# Editing a nanobody against a DUF3168 domain-containing protein

The target was a DUF3168 domain-containing protein from Actinomycetes, possibly just one domain of it, and the binder was a 118-residue nanobody. All structures and binding outcomes here were computed, and none was measured experimentally.

Target sequence: MKSPDVKAVVMAALRALDVRVVSSRPDDGTKRFVRVVGTGGPGRRERIMQVVQLTISAYDTSTGRAASLAADVDALIRKLPSDQASPVSSIVWATTPQELPDPDTGSPRSVATYQLTATCR

Starting design: ELQLVESGGGLVQAGGSLTVSCAASGFTLSDYLTGWSRQAPGKERELVAYIIFSSITRYEDTVKGRFTISRDNAKNTLYLQMNSLKPEDTAMYYCARDKDLETDTWYWGQGTQVTVSG

Modelled complex:
Amino acid sequence: MKSPDVKAVVMAALRALDVRVVSSRPDDGTKRFVRVVGTGGPGRRERIMQVVQLTISAYDTSTGRAASLAADVDALIRKLPSDQASPVSSIVWATTPQELPDPDTGSPRSVATYQLTATCR
Amino acid sequence: ELQLVESGGGLVQAGGSLTVSCAASGFTLSDYLTGWSRQAPGKERELVAYIIFSSITRYEDTVKGRFTISRDNAKNTLYLQMNSLKPEDTAMYYCARDKDLETDTWYWGQGTQVTVSG
């Protein structure tokens, strides 16, 4: 029985938004992108279910555009549990996307954190 | 090896309908984010429609309600049904597959031309 790579699954789904989806901030001048980072969670190694926490940051050229992208991300994440082929089974909790300019670059971004459950089989 | 072969393009009058197809080999369509992009002369390639898992879809705003993406898993074939076509839909339409993690690139087919005459 193999645990799904929930981060990879979510990143693949988010590419449907026609936006670059990354784990690390691009260094090639790209300003519109979504960054997905694993931020912990219980991560039980056992049996048939795992719980994963992902922080998802939406970047764009303005605060308003970043918030709009974050809303699109949020809507898509919330569809994952209802799709019968999706390994994501539920959203345990999630924050509302929050305006948080990137502390290193000042770039506009909106950030939300999602705790998800996934079926390991 | 991996192939994406588009077909079904052609000349159609404004207001008409057309379906383009993409036969995939070397991988199973339902395992990946797949879809259609288009490129008109002198313009950047743009998203048209994408599908992942069983039914999660995304459409570019100007085609919503007119275009429908679908997939026949038994034939490993992706479709784009285009209705109410407009001259601005004229473009080369490309079947696309999600990045290859090993090469970090998107796969594209050779494209099929759709020309909408006014």
């Amino acid at each position: 029985m193999k645990s799904p790579d929930v981060k990879a699954v979510v990143m693949a789904a988010l590419r449907a938004l026609d936006v670059r989806v990354v784990s690390s901030r691009p260094d090639d001048g790209t300003k519109r992108f979504v960054r997905v980072v694993g931020t912990g969670g219980p991560g039980r190694r056992e049996r048939i279910m795992q719980v994963v926490q992902l922080t998802i940051s939406a970047y764009d050229t303005s605060t308003g555009r970043a918030a709009s992208l974050a809303a699109d991300v949020d809507a898509l994440i919330r569809k994952l549990p209802s799709d019968q082929a999706s390994p994501v089974s539920s959203i345990v909790w999630a924050t509302t996307p929050q305006e948080l300019p990137d502390p290193d670059t000042g770039s506009p971004r909106s950030v939300a954190t999602y705790q998800l459950t996934a079926t390991c089989r | 090896e991996l192939q994406l072969v588009e077909s079904g393009g052609g000349l159609v009058q404004a207001g008409g309908s057309l379906t383009v197809s993409c036969a995939a080999s070397g991988f199973t369509l339902s395992d990946y984010l797949t879809g259609w992009s288009r490129q008109a002369p002198g313009k950047e390639r743009e998203l048209v429609a994408y599908i992942i898992f069983s039914s999660i879809t995304r459409y570019e705003d100007t085609v919503k309600g007119r275009f429908t993406i679908s997939r026949d898993n038994a034939k490993n074939t992706l479709y784009l049904q285009m209705n109410s076509l407009k001259p601005e839909d004229t473009a080369m339409y490309y079947c696309a597959r999600d990045k290859d993690l090993e090469t970090d690139t998107w796969y594209w087919g050779q494209g099929t031309q759709v020309t909408v005459s006014g």

Numbering runs sequentially along each chain and follows no antibody scheme. The starting design sat against a helical face of the target and its adjoining loops, mainly through its second binding loop, CDR2. Binder F53 lay against target V9, L80, A85, S86 and P87, flanked by binder I52 and I56. Binder S54 and S55 hydrogen-bonded to target D83, and binder R58 formed a salt bridge with target D72. Outside CDR2, binder L33, D98 and W106 gathered around target R15.

1. Given F53L and R58H, the variant was expected to bind less well than the starting design. Binder F53 had covered a largely nonpolar patch, and R58 had paired with target D72. The variant had no reliable pose, and the loss could not be assigned to either edit.

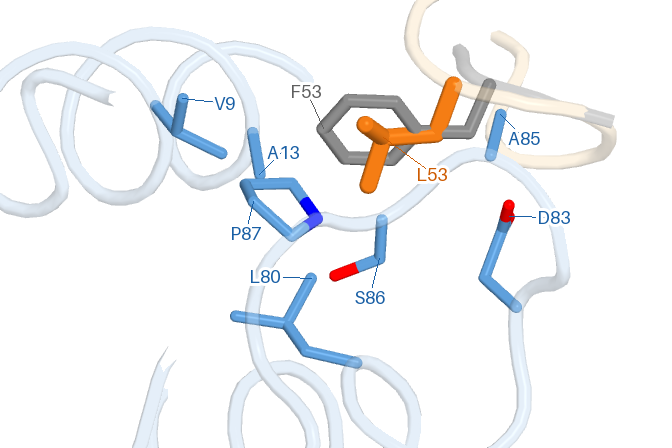
F53L near target V9, L80 and P87, with the old side chain gray, the new one orange and target residues blue. Each close-up shows one of several predicted models, with close polar atoms joined by dashes; the text goes by what most predictions agree on, which may be fewer bonds.

2. With L33I, the binder was predicted to bind less strongly than the starting design. In CDR1, L33 had rested against target R15 and A16, whereas the variant found no clear placement. Isoleucine branches closer to the backbone, so shape may matter here as well as hydrophobicity.

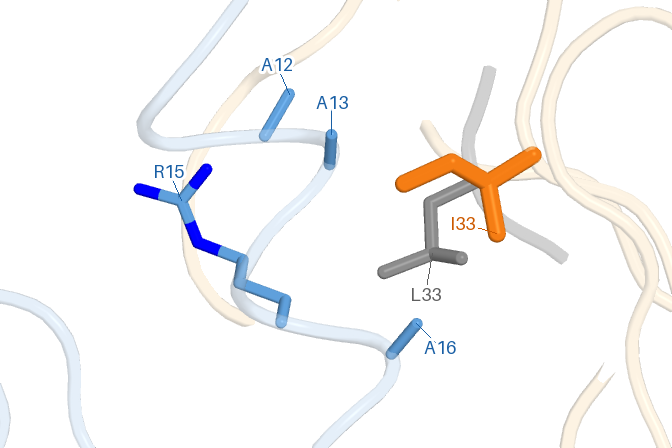
L33I beside target A12, A13, R15 and A16.

3. The L29F and S55T variant was predicted to be better able to bind, and became the best design so far. Binder position 29, in CDR1, made no steady target contact before or after. T55 kept the backbone hydrogen bond to target D83 and added side-chain bonding and packing there, plausibly because threonine offers a methyl group beside its hydroxyl. Elsewhere, binder I56 shifted from target D83 to L76, and binder R58 from target D72 to D18. The contacts pointed toward S55T, but neither edit was tested alone.

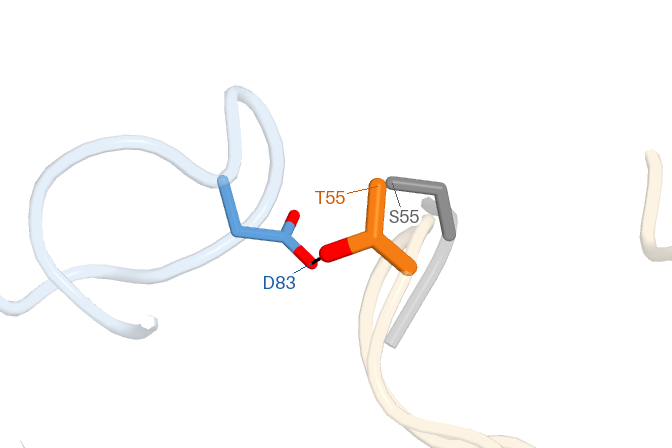
S55T beside target D83.

4. Given F53R and S54F, the variant was expected to fall far short of the best design so far. It had no dependable pose. The edits put a charge where the binder's ring had met target V9 and L80, and removed a hydroxyl bonded to target D83. Either could have hurt.

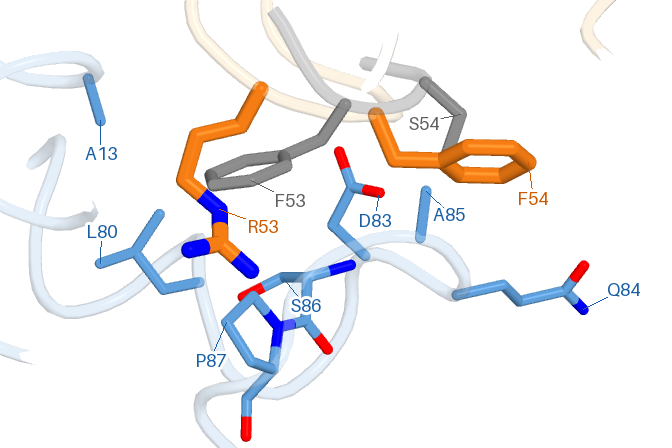
F53R and S54F laid onto the earlier pose, near target L80, D83 and P87.

5. Edited by L33M and S54H, the binder was predicted to bind far less strongly, with no settled pose. Flexible methionine replaced the leucine against target R15 and A16, and a bulky ring replaced the serine at target D83. Crowding was one possible cause.

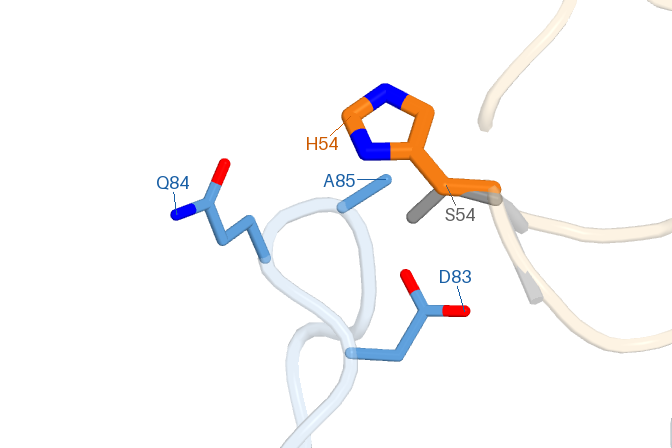
S54H beside target D83, Q84 and A85.

6. The L33A and R58Q variant was modelled as far less able to bind, and could not be placed reliably. Alanine probably gave up packing against target R15 and A16, while neutral glutamine could not keep binder R58's salt bridge to target D18. Their effects were not separated.

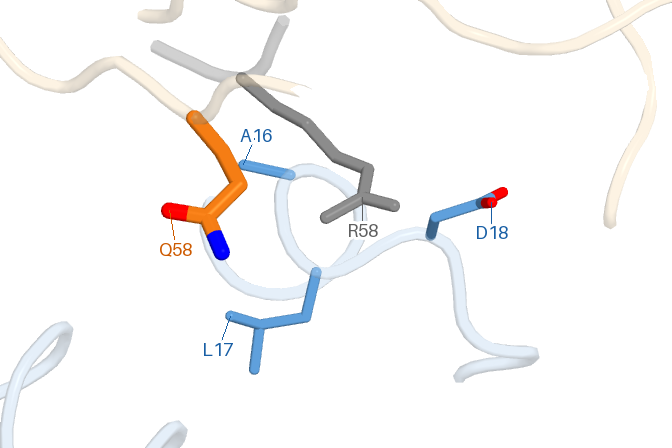
R58Q beside target A16, L17 and D18.

7. Given F53H and L101F, predicted binding fell far below that of the best design so far. Histidine offered a smaller, more polar ring to the patch around target L80. In CDR3, L101 had touched target A8, A12 and R15, where phenylalanine might have been too bulky. No clear pose emerged to test either idea.

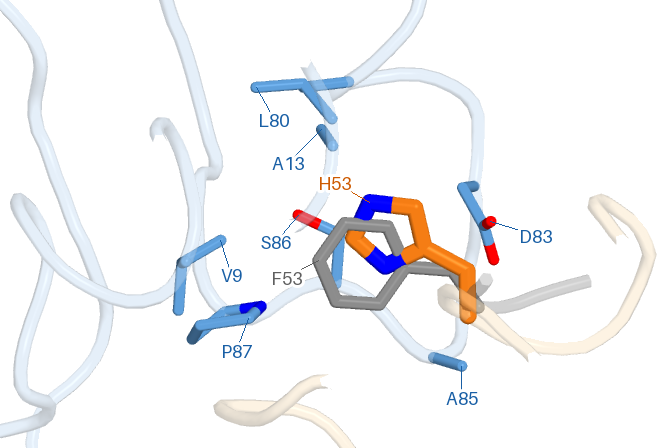
F53H among target V9, L80, A85 and P87.

8. With F53R alone, the binder was expected to bind far less strongly, and its placement became uncertain. This isolated position 53: the patch formed by target V9, L80 and P87 apparently suited a nonpolar ring much better than a long, charged chain.

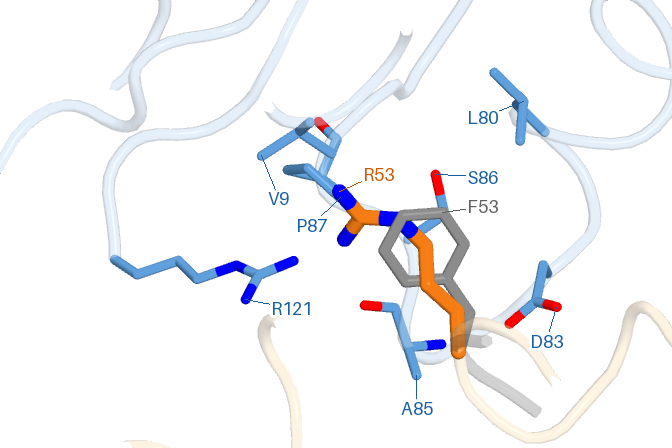
F53R laid onto the earlier pose, near target V9, L80, P87 and R121.

9. The F53I variant was computed to be far less able to bind. No dependable pose replaced the ring's contacts with target V9, L80 and the following loop. Since isoleucine is also hydrophobic, phenylalanine's reach and flat face probably mattered.

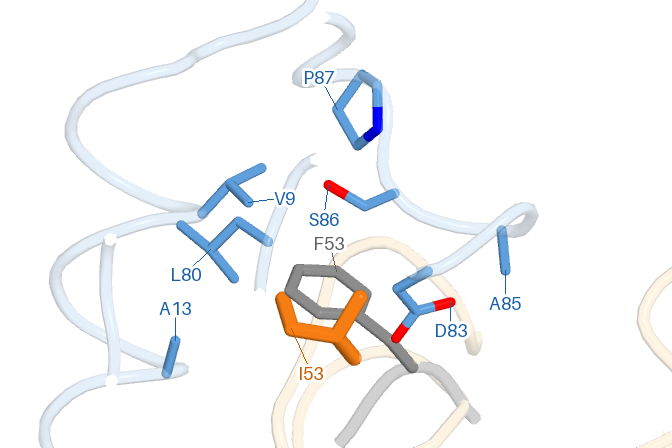
F53I among target V9, L80, A85 and P87.

10. Given I56L and D98Q, the variant was expected to bind far less well than the best design so far, and it lacked a clear pose. Binder I56 had fitted against target L76, K79 and L80, while D98, in CDR3, had paired with target R15. Either altered branching or lost charge could have been responsible.

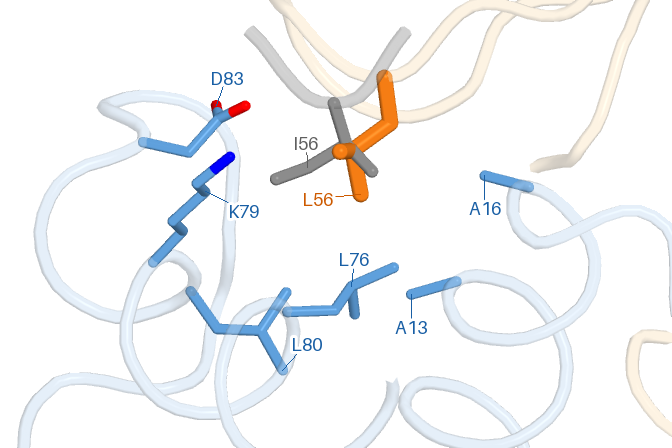
I56L beside target L76, K79 and L80.

11. Edited by S54N and D98Q, the binder was predicted to bind about as strongly as the best design so far, which stayed in place. Binder N54 kept the backbone hydrogen bond to target D83 but lost the side-chain one, and Q98 only grazed target A12 and R15. The salt bridge thus seemed dispensable, casting suspicion on I56L in the previous trial.

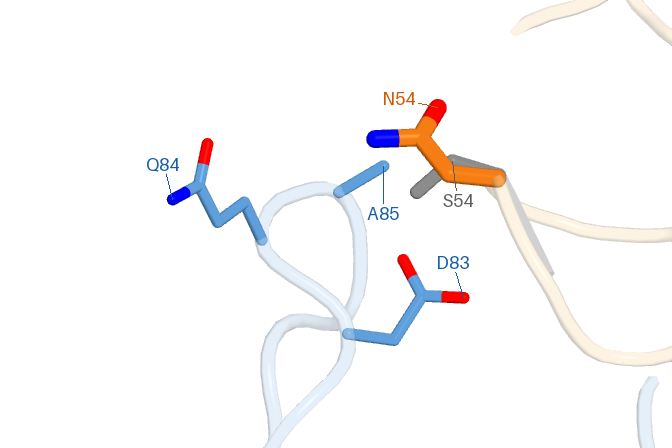
S54N beside target D83, Q84 and A85.

12. The F53I and L101F variant was modelled as far less able to bind, with no trustworthy placement. Losing the ring against target V9 and L80 had already been costly alone, and enlarging the binder residue beside target A8 and A12 brought no evident rescue.

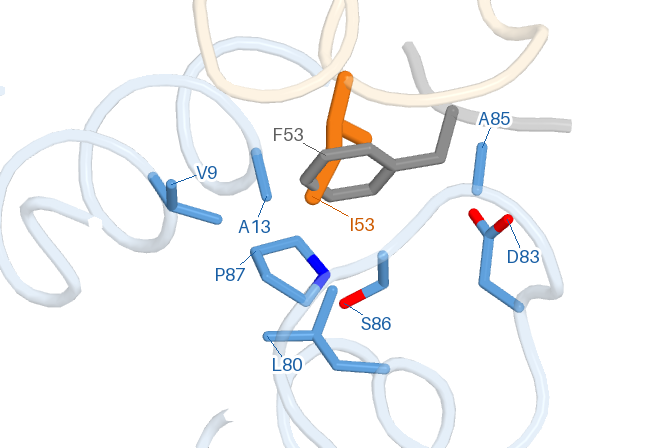
F53I near target V9, A13, L80 and P87.

13. Given Y50V and D100N, the variant was expected to surpass the best design so far in binding, and both edits were kept. In CDR2, Y50 had touched target A16 at the start but no longer did so steadily, whereas compact valine packed against it. In CDR3, D100 had brushed target R15, and N100 merely brushed target A12. Closer nonpolar packing was a plausible explanation, though neither edit was isolated.

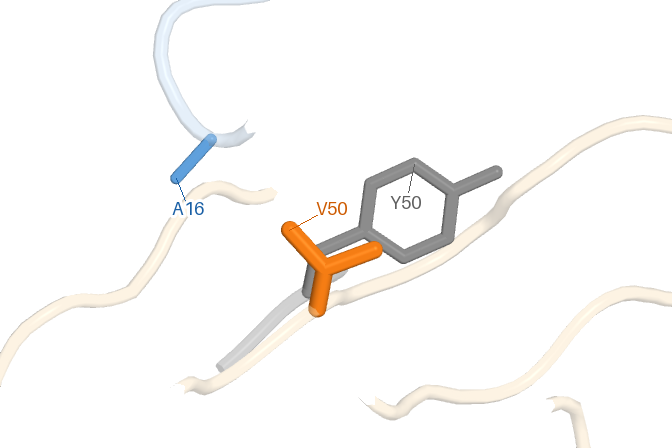
Y50V beside target A16.

14. With F53R and N100I, the binder was predicted to bind far less strongly, and found no settled pose. Binder N100 had scarcely reached target A12, while F53R had been damaging alone, so replacing the ring at the nonpolar patch was the likelier cause.

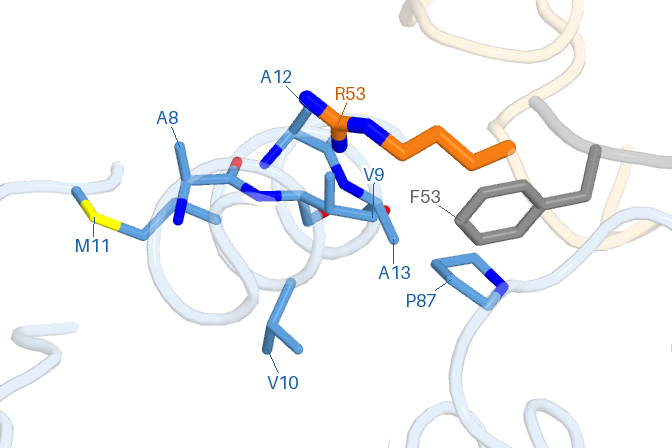
F53R laid onto the earlier pose, near target V9, A12, A13 and P87.

15. The R58N variant was computed to be better able to bind, and became the best design so far. Binder R58 had stretched along target A16, L17 and D18, forming a salt bridge with the last. N58 instead hydrogen-bonded to the backbone of target A16. A short amide may have suited this helix end better than a long, flexible, charged chain.

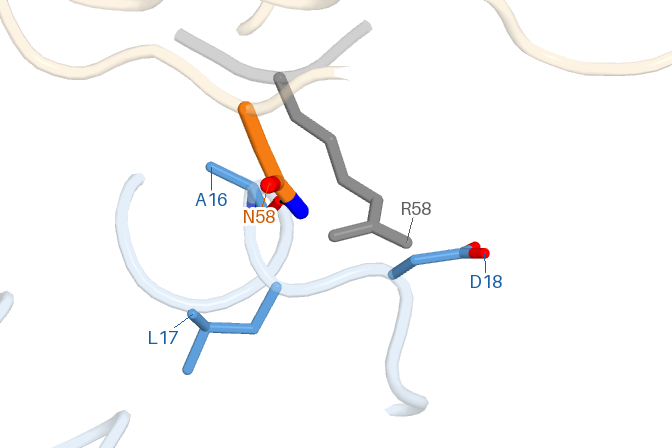
R58N beside target A16, L17 and D18.

16. Given N58V, the variant was expected to fall short of the best design so far in binding. Valine touched target A16, but its side chain could not hydrogen-bond, suggesting that the amide had mattered. Binder L33 also lost target R15 and A16, and new contacts from framework L47 to target D18 apparently did not compensate.

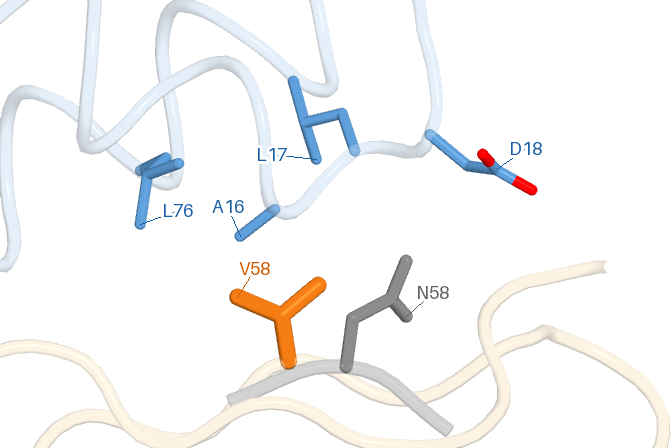
N58V beside target A16, L17, D18 and L76.

17. Edited by I52P and S54P, the binder was predicted to bind far less strongly, with no reliable pose. Binder I52 had lain against target A12 and A13, and S54 had bonded to target D83. Proline lacks a backbone hydrogen-bond donor and restricts the chain, so the pair may have distorted CDR2.

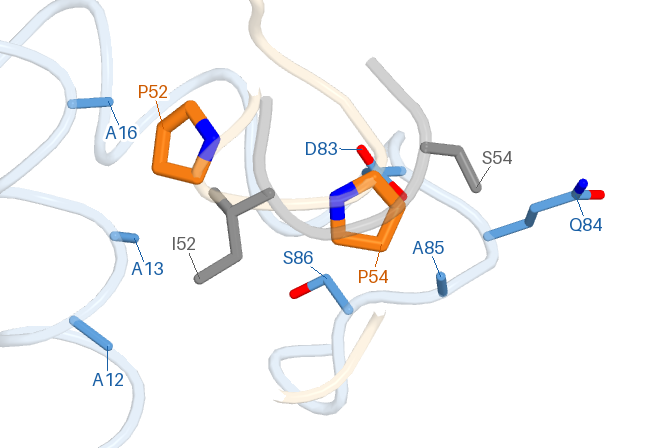
I52P and S54P laid onto the earlier pose, near target A12, A13 and D83.

The best design overall came from trial 15 and carried L29F, Y50V, S55T, R58N and D100N. It was predicted to bind far better than the starting design, with a confidently modelled interface.

Final design: ELQLVESGGGLVQAGGSLTVSCAASGFTFSDYLTGWSRQAPGKERELVAVIIFSTITNYEDTVKGRFTISRDNAKNTLYLQMNSLKPEDTAMYYCARDKNLETDTWYWGQGTQVTVSG

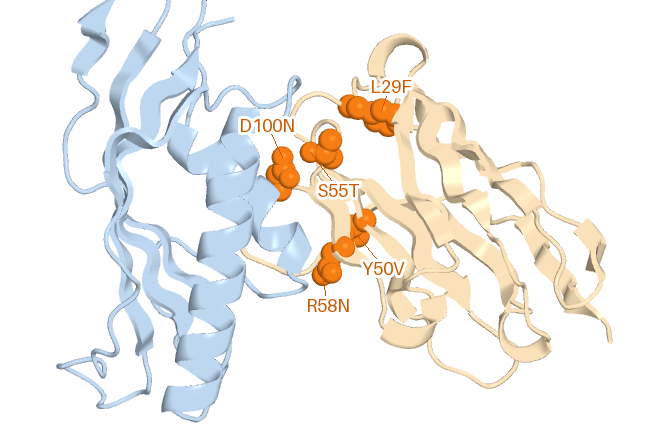
The whole final complex, with the target pale blue, the binder pale orange and side chains that differ from the start as orange spheres.

Against this target, the predictions favored an interface carried by CDR2. On the binder, that meant phenylalanine at 53 for the nonpolar patch, isoleucines at 52 and 56, and compact valine at 50. It also meant small polar residues at 54 and 55 to engage target D83, and asparagine at 58 to reach the backbone of target A16. Binder L33, D98 and L101 supported the interface around target R15, although the charge at 98 appeared optional, and binder E102 bonded to target R20 and S23.

The predictions argued against arginine or isoleucine at binder position 53, isoleucine at 33 and valine in place of N58. Bulky rings at 54, leucine at 56 and prolines in CDR2 also looked risky, though each was tried only alongside another edit. Overall, close fit and well-placed hydrogen bonds seemed to count for more than salt bridges.